# An antibody Fv against a DUF4314 protein, one side chain at a time

Our target is a small DUF4314 domain-containing protein. The site we are looking at combines one face of a helix near its N-terminus with several neighbouring loops, and it offers a mixture of aliphatic side chains, charged groups and exposed backbone.

Here is the target: MIDFTLVAKLKEQYPTGTRVQLIEMSDPYPVPPLTLGTIRLVDDIGQIHVRWDNGRTLPLNVVEDHFKTIK

And here is the antibody Fv we start from: VH: QVQLVQSGAEVKKPGASVKVSCKASGYTFTNYAIHWVRQAPGQGLEWMGYIKPSNGYTKYAQNFQDRVTMTRDTSISTAYMELSRLRSDDTAVYYCARTDSRLPFLRIFDYWGQGTTVTVSS VL: DIVMSQSPSSLSASVGDRVTITCKSSQSLYFEVLEKNFLAWYQQKPGKSPKLLIYLASTRASGVPDRFSGSGSGTDFTLTISSLQPEDFATYYCQQYFKSFTFGQGTKLEIK

A model of the two together, with the target as the first chain:
Amino acid sequence: MIDFTLVAKLKEQYPTGTRVQLIEMSDPYPVPPLTLGTIRLVDDIGQIHVRWDNGRTLPLNVVEDHFKTIK
Amino acid sequence: QVQLVQSGAEVKKPGASVKVSCKASGYTFTNYAIHWVRQAPGQGLEWMGYIKPSNGYTKYAQNFQDRVTMTRDTSISTAYMELSRLRSDDTAVYYCARTDSRLPFLRIFDYWGQGTTVTVSS
Amino acid sequence: DIVMSQSPSSLSASVGDRVTITCKSSQSLYFEVLEKNFLAWYQQKPGKSPKLLIYLASTRASGVPDRFSGSGSGTDFTLTISSLQPEDFATYYCQQYFKSFTFGQGTKLEIK
Repeated sequence: MIDFTLVAKLKEQYPTGTRVQLIEMSDPYPVPPLTLGTIRLVDDIGQIHVRWDNGRTLPLNVVEDHFKTIK
Repeated sequence: QVQLVQSGAEVKKPGASVKVSCKASGYTFTNYAIHWVRQAPGQGLEWMGYIKPSNGYTKYAQNFQDRVTMTRDTSISTAYMELSRLRSDDTAVYYCARTDSRLPFLRIFDYWGQGTTVTVSS
Repeated sequence: DIVMSQSPSSLSASVGDRVTITCKSSQSLYFEVLEKNFLAWYQQKPGKSPKLLIYLASTRASGVPDRFSGSGSGTDFTLTISSLQPEDFATYYCQQYFKSFTFGQGTKLEIK
């Protein structure tokens, strides 16, 4: 039950190369708060795949996780 | 066919604990969070929290933070909710329900268990 | 943290009537990135589990009759039943799923 219109909006908002900073992540082993990362892609179910500067690769959930884009 | 089948009714005394189970079938258990929602007699629905079976992450409603524990056993596709230090106002029907834990915009309760009646009385 | 308030608390209506139930949230449910409101409506009959009717404020769940419609945005939302049927007598709950999960207190719809 994937709404590809909503996924397309996410892809438009978060293009490859976007820089982000993590605020809070809903995961038992989260990327530490304030870690910077670079968006690799938004996948076809709406997960935001990030290459974090500390080497982690946990994706972001745009609703559940808190982050901000940076220049 | 997606099903969530819960354990049977419980009668408890104040101060005791109760553990309710929710067995999932018909779908990939680890792709869906299991939520617990209760309903006191004649009252509305009250969200208690969820567990993500894939990694064990839990989030609890503020009111239940210090009394509730949610667990799962992925080998038998079963989630559990334990509520401790029971009082008479914990008398309710306790439901499990699922949400797709991977999708940011489909966190809806599409399937519910049948409910488990817990009665707390002296 | 987001409080959901429904009105009315109860409602009597006849088969064939158009009924309207309102739901207000203490904070906006509008997510700008997706341009959607994260609000759902559930139907519950006595002795039964709740059943999903509407999500994203206005999208009908699979198998839900066309007489059920949802509308509204931000903090104000409405469930409408355009021509009430005998099987529609139930309690209705709105629910936000934007920040955590909270239900309205319910609206009991009774036959007149």

Whenever I call a binder stronger or weaker, that judgement comes from a predicted interface, so structures and outcomes alike are computed rather than measured. I mark the antibody's residues HC for the heavy chain and LC for the light chain, and residues without either prefix belong to the target. Numbering runs sequentially along each chain, without an antibody numbering scheme.

At the start, CDR-H2 faces the target's S26, D27, P28 and E64. CDR-H3 reaches I45, V62, V63 and the helix residues L6, V7 and L10. CDR-L1 shares the helix and the V62–V63 pair. We compare each variant with the running best, which is initially this design.

## The acidic edge and the helix face

We begin with HC Y50K, which comes out level with the start in the prediction. The CDR-H2 tyrosine makes a hydrogen bond to target E64, and lysine turns that into a salt bridge. Nearby, HC P104 picks up G46 and HC R107 picks up E64. Charged groups pay a price for leaving water, which may be why the new pair brings no net benefit. We keep the tyrosine.

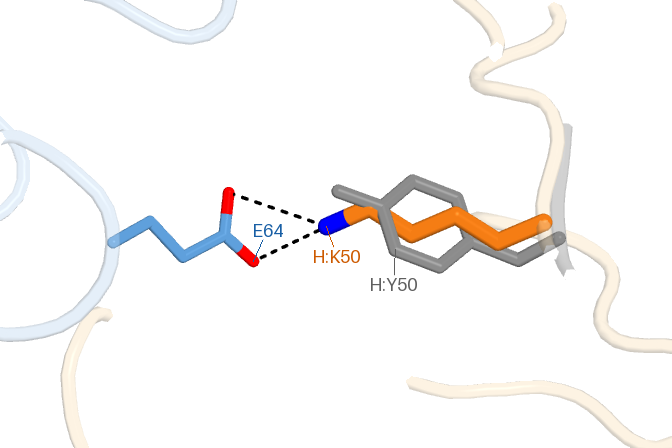
HC Y50K beside target E64, with the old side chain in gray, the new one in orange and the target in blue. Only one of the repeated predictions is pictured each time, with dashes for its possible hydrogen bonds; the discussion ignores those that don't recur across predictions.

Next, HC Y32E + HC F105Y is predicted to be tolerated, with no real gain. HC position 32, in CDR-H1, makes no lasting contact in either form. HC F105, in CDR-H3, lies against L6, V7 and L10. Tyrosine keeps L6 and V7 but trades L10 for D3, hydrogen bonding to its backbone. That may be an even exchange, although we cannot separate the two replacements. Neither is carried forward.

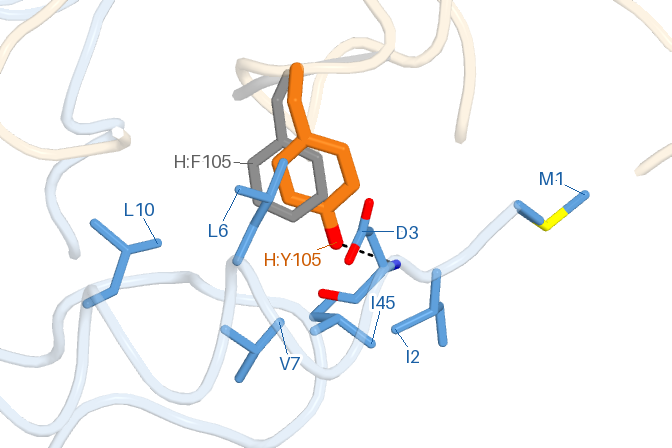
HC F105Y with target D3, L6, V7 and L10.

What about HC F105W? This variant is expected to be a stronger binder, and it becomes the running best. Tryptophan also touches D3, L6 and V7, while HC L103 gains I2 and HC R107 gains E64. Since tyrosine reaches the same target residues without benefit, my inference is that the broader indole ring covers this largely nonpolar surface more fully.

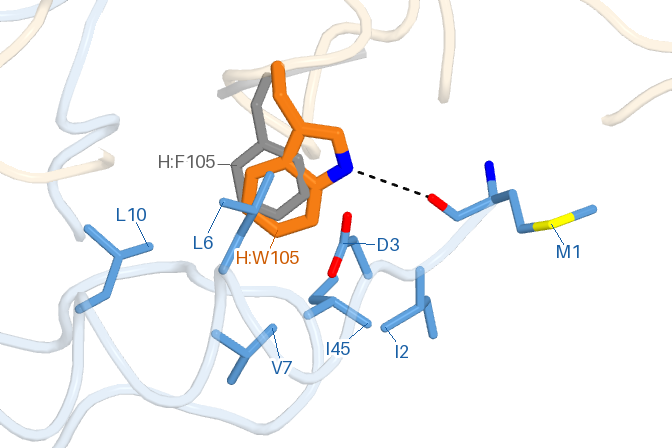
HC F105W among target I2, D3, L6, V7 and L10.

## The loops around the site

On the light chain, LC F31H leaves the prediction essentially unchanged. The CDR-L1 phenylalanine rests on V62 and V63, whereas histidine only grazes them. Close packing by this ring seems dispensable in this setting, but with nothing gained, phenylalanine stays.

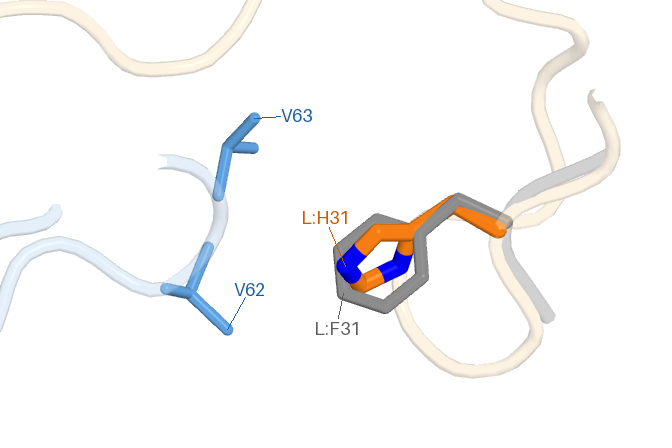
LC F31H next to target V62 and V63.

HC K52S is a far poorer predicted binder. In the running best, this CDR-H2 lysine links two target loops, through a hydrogen bond to the S26 backbone and a salt bridge to E64. Serine holds on to neither, presumably because it lacks both the reach and the charge. We retain the lysine.

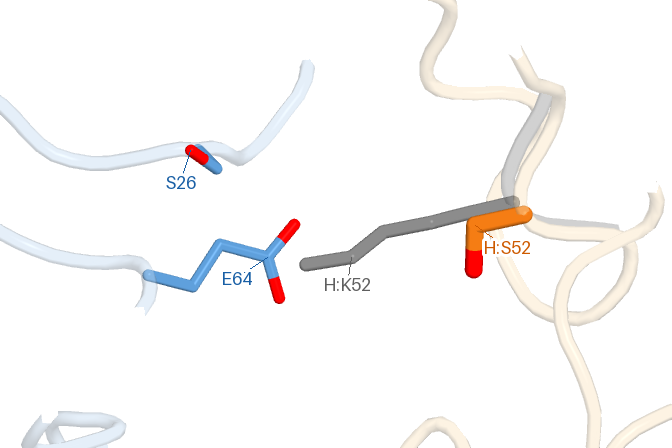
HC K52S with target S26 and E64.

## CDR-H3 and its light-chain neighbours

Now take HC L103V, which comes out far ahead in the prediction. Leucine touches I2 and I45, and valine touches only I2, so we have to look at its neighbours. HC R102 gains Q47, HC P104 gains G46, and HC W105 exchanges D3 for the hydrophobic L10. A plausible reading is that the shorter, beta-branched side chain lets the whole loop settle more snugly. Valine joins tryptophan in the running best.

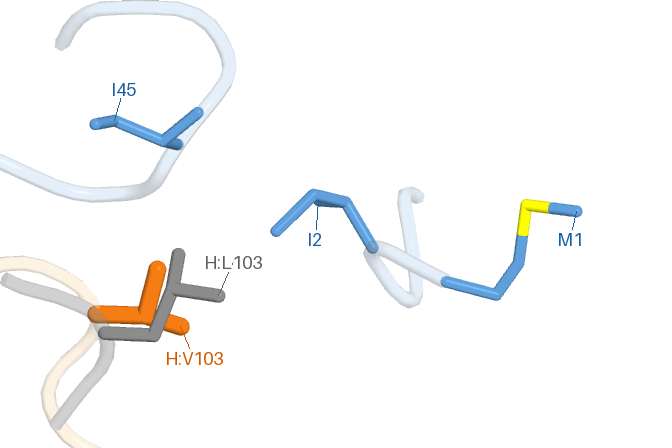
HC L103V near target M1, I2 and I45.

The pair HC P104Q + LC Y97M underperforms in silico. Proline fits against G46, N61, V62 and V63. Glutamine hydrogen bonds to the backbone of G46 and V62, but its packing narrows to N61 and V62. In CDR-L3, methionine loses the tyrosine's faint contact with V63. Elsewhere, LC V33 leaves Q13, HC W105 reaches D3, and HC R107 gains V63 and a salt bridge to E64. The new polar bonds apparently fail to repay what is lost, though either replacement could be responsible. We take neither.

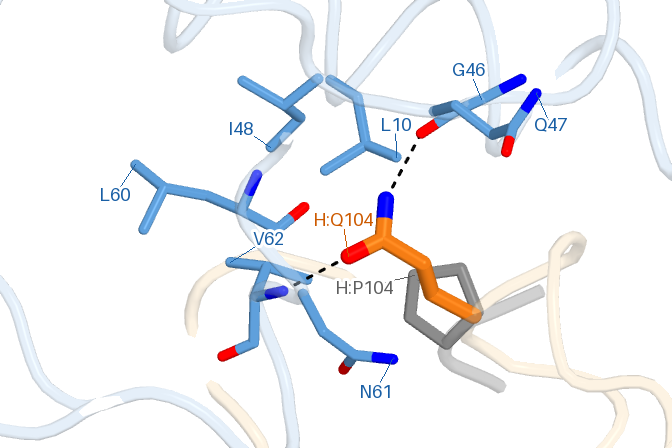
HC P104Q with target G46, N61, V62 and surrounding residues.

LC F38R is predicted to be severely damaging. The CDR-L1 phenylalanine sits against V63. With arginine, the modelled complex has no reliable arrangement, so I cannot tell you what the new contacts are. Placing a charge against a valine is a reasonable suspect, but that is only chemical intuition. Phenylalanine remains.

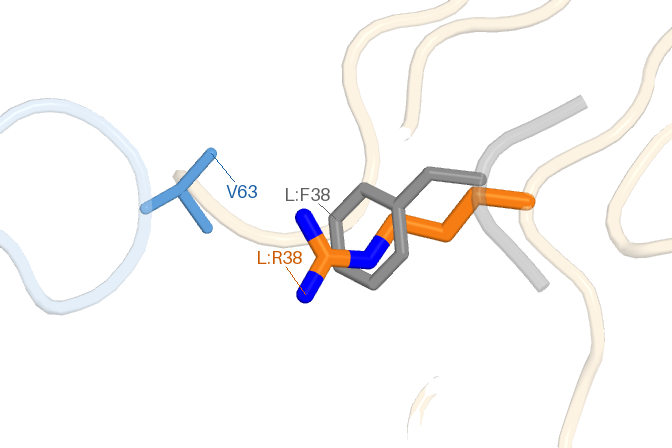
LC F38R and target V63.

Back in CDR-H3, HC P104T is expected to be a weaker binder. Threonine hydrogen bonds to N61 and still touches V62 and V63, but the proline's contact with G46 disappears, as does one between HC W105 and G46. Here the replacement stands alone, so we can assign the loss to it. Proline restricts the backbone, and I suspect that this helps hold the loop against the target. We keep it.

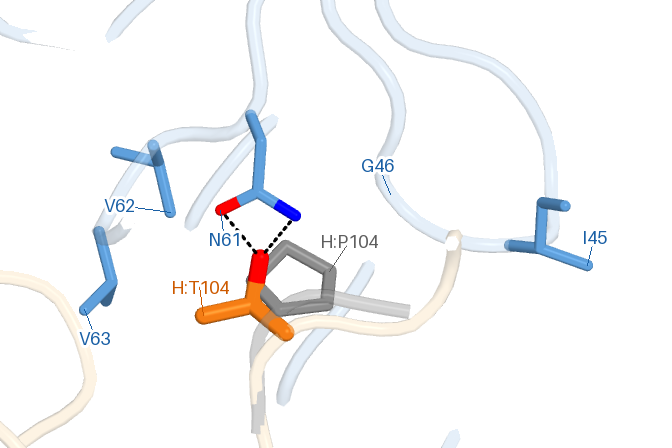
HC P104T among target G46, N61, V62 and V63.

With HC R102Y, predicted binding is about the same. Arginine lies along I45 and Q47. Tyrosine keeps Q47, drops I45 and uses its own backbone to hydrogen bond to N61, while HC W105 loses G46. The arginine has no salt bridge to the target, which may explain why its charge can be spared. The running best does not change.

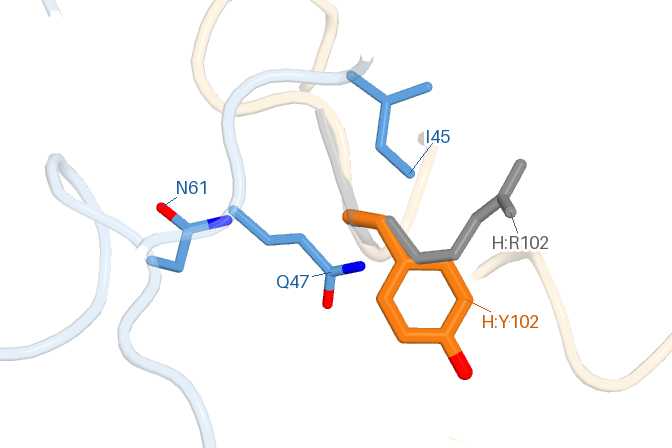
HC R102Y beside target I45, Q47 and N61.

HC W105I falls far behind in the prediction. Tryptophan at this point spans L6, V7, L10 and G46, and isoleucine reaches only L6. HC R107 gains V63, evidently without making up the difference. Being hydrophobic seems insufficient here: the side chain probably needs the breadth to stretch from helix to loop. Tryptophan stays.

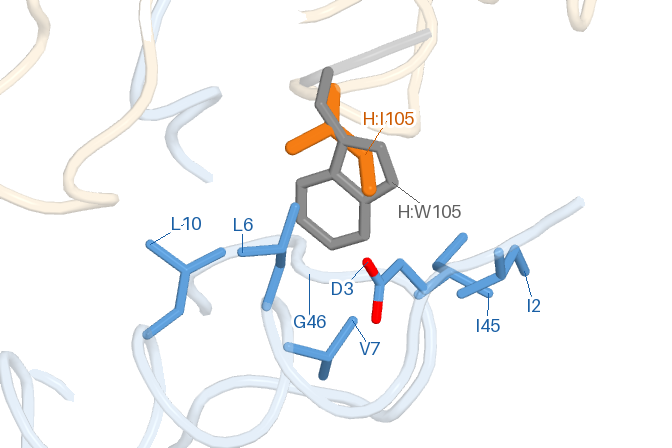
HC W105I with target L6, V7, L10 and G46.

Two residues along, HC R107V is expected to be a much weaker binder. Arginine lies against E64, while valine has no persistent contact with the target. HC W105 also shifts from G46 toward D3. Although the running best shows no salt bridge at this position, a long, positive side chain probably suits the acidic neighbourhood and may support the loop's placement. We hold on to arginine.

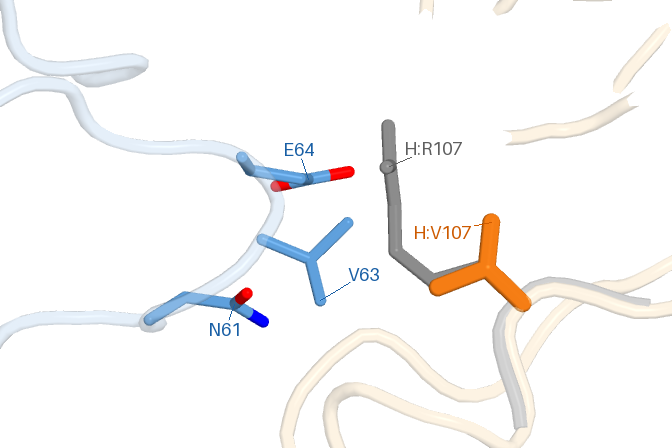
HC R107V near target N61, V63 and E64.

HC V103L + HC P104A gives us a poorer predicted binder. Leucine recovers I45 alongside I2, but alanine retains only V63 from the proline's partners. HC R102 loses Q47, HC W105 gives up L10 and G46 for D3, and HC R107 gains V63. Much of this reverses the rearrangement that came with valine. Restoring leucine could account for the loss by itself, so we learn little about alanine, and we leave both aside.

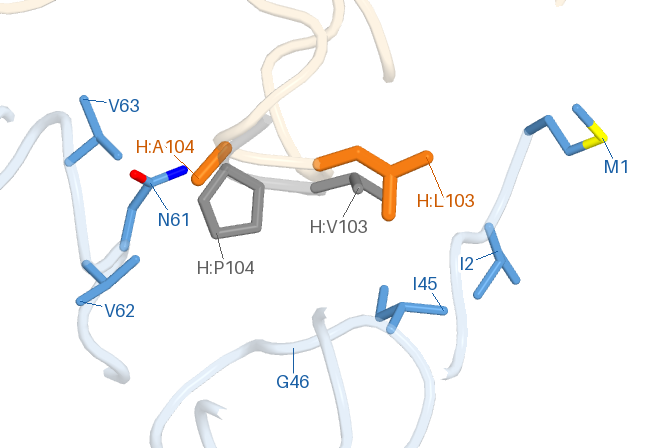
HC V103L + HC P104A with target I2, I45, G46, N61, V62 and V63.

## Where CDR-L1 meets the valine pair and the helix

LC F38M comes out behind in the prediction. Methionine only brushes V63, where phenylalanine sits firmly against it. HC W105 adds D3 and HC R107 adds V63, without rescuing the variant. The penalty is smaller than with arginine, which fits the idea that this spot prefers a nonpolar group and is better filled by a ring than by a flexible chain. We stay with phenylalanine.

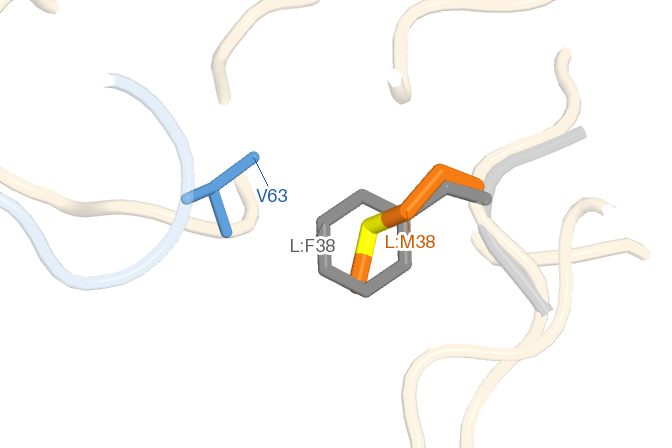
LC F38M beside target V63.

Now consider HC I108Q + LC F31H, which outperforms the running best in silico and takes its place. Neither isoleucine nor glutamine at HC position 108 has a stable target contact. Histidine exchanges the phenylalanine's packing on V62 and V63 for a hydrogen bond to the V62 backbone. Meanwhile HC R107 moves from E64 to V63, HC R102 loses Q47, and LC L34 loses L6.

Remember that LC F31H alone is neutral, and lacks this hydrogen bond, in the earlier background with HC L103. Glutamine might adjust CDR-H3 so that histidine sits differently, but the background has changed too. The credit belongs to the pair, and both go forward.

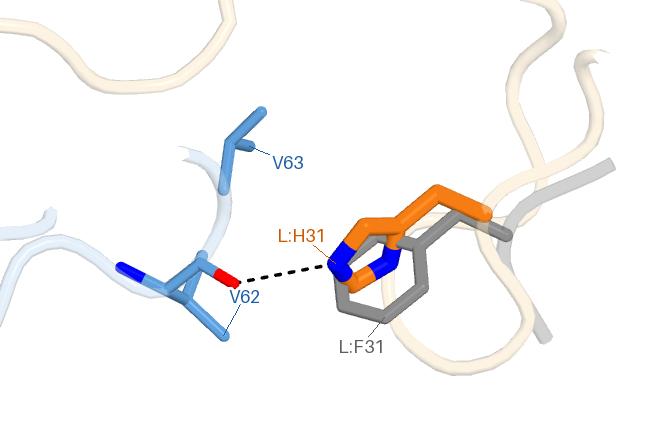
LC F31H with target V62 and V63.

The prediction for HC W105G + LC H31Y is a far weaker binder. Glycine abandons L6, V7 and G46 and merely skims V63. The light-chain tyrosine preserves the bond to the V62 backbone and adds packing on V63. The disturbance spreads: HC V103 loses I2, and both HC Y50 and HC K52 lose their bonds to E64, although HC K52 and HC N55 make new contacts around S26 and D27. Given the isoleucine result, removing the indole is the likelier cause, but this variant does not isolate it. Neither replacement is kept.

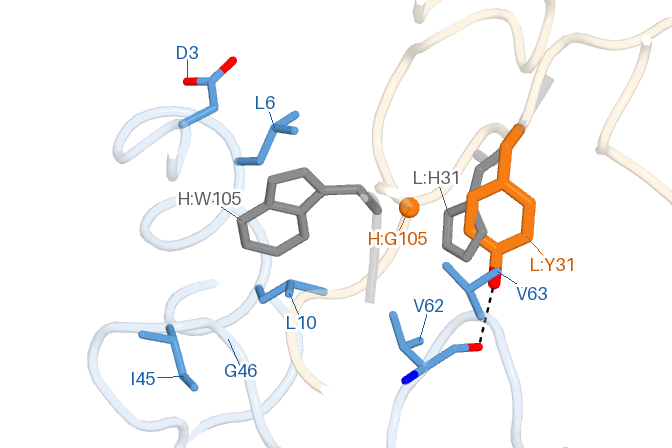
HC W105G + LC H31Y among target L6, L10, G46, V62 and V63.

LC K36I is predicted to be tolerated, leaving us neither ahead nor behind. Lysine and isoleucine both rest on L6, which suggests that the hydrocarbon part of the lysine is what serves here. The backbones of HC R102 and LC L34 gain hydrogen bonds to Q47 and K9 respectively, while LC H31 loses its bond to V62. Lysine stays in place.

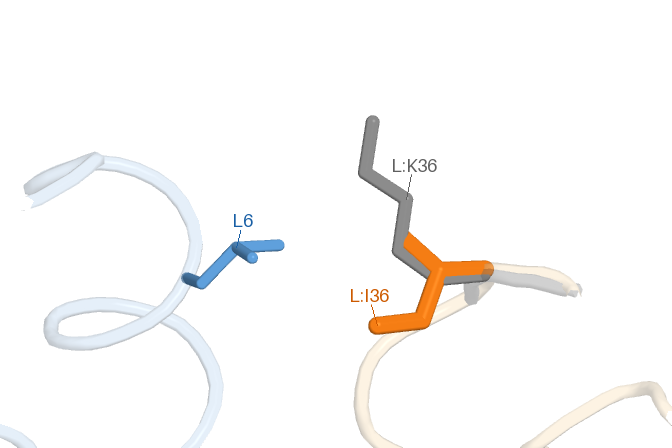
LC K36I next to target L6.

## The interface as a whole

The best design overall carries HC L103V + HC W105 in place of phenylalanine + HC I108Q + LC F31H, and it is a far better predicted binder than the start, with a confidently modelled interface.

Here is its sequence: VH: QVQLVQSGAEVKKPGASVKVSCKASGYTFTNYAIHWVRQAPGQGLEWMGYIKPSNGYTKYAQNFQDRVTMTRDTSISTAYMELSRLRSDDTAVYYCARTDSRVPWLRQFDYWGQGTTVTVSS VL: DIVMSQSPSSLSASVGDRVTITCKSSQSLYHEVLEKNFLAWYQQKPGKSPKLLIYLASTRASGVPDRFSGSGSGTDFTLTISSLQPEDFATYYCQQYFKSFTFGQGTKLEIK

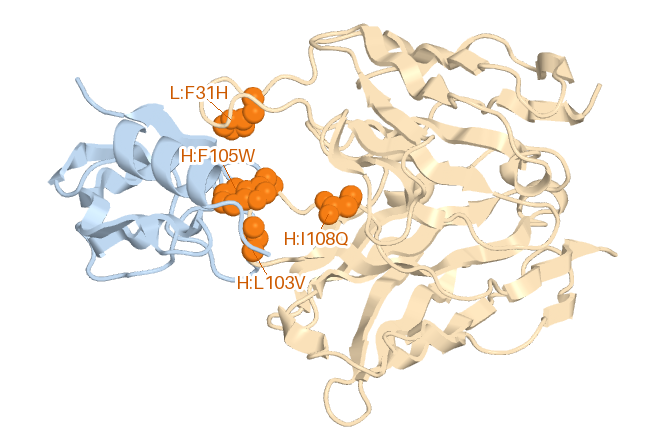
The whole final complex, with the target in pale blue, the binder in pale orange and the side chains that differ from the start as orange spheres.

So what does this target want from a binder? In CDR-H3, the predictions favor a broad aromatic, HC W105, bridging the helix and G46. Beside it they favor the compact HC V103 against I2, and the rigid HC P104 against G46 and N61 through V63. They also favor long, positive side chains at HC K52, which ties S26 to E64, and at HC R107, near V63 and E64. On the light chain, they favor the ring of LC F38 on V63, along with LC H31 at the V62 backbone when it is paired with HC Q108.

There appears to be some freedom at HC Y50, HC R102 and LC K36. What the predictions advise against is shrinking HC W105 to a non-aromatic residue, shortening HC K52 or HC R107 to a neutral one, putting a charged or flexible chain in place of LC F38, and giving up the fit of HC P104 for an extra hydrogen bond.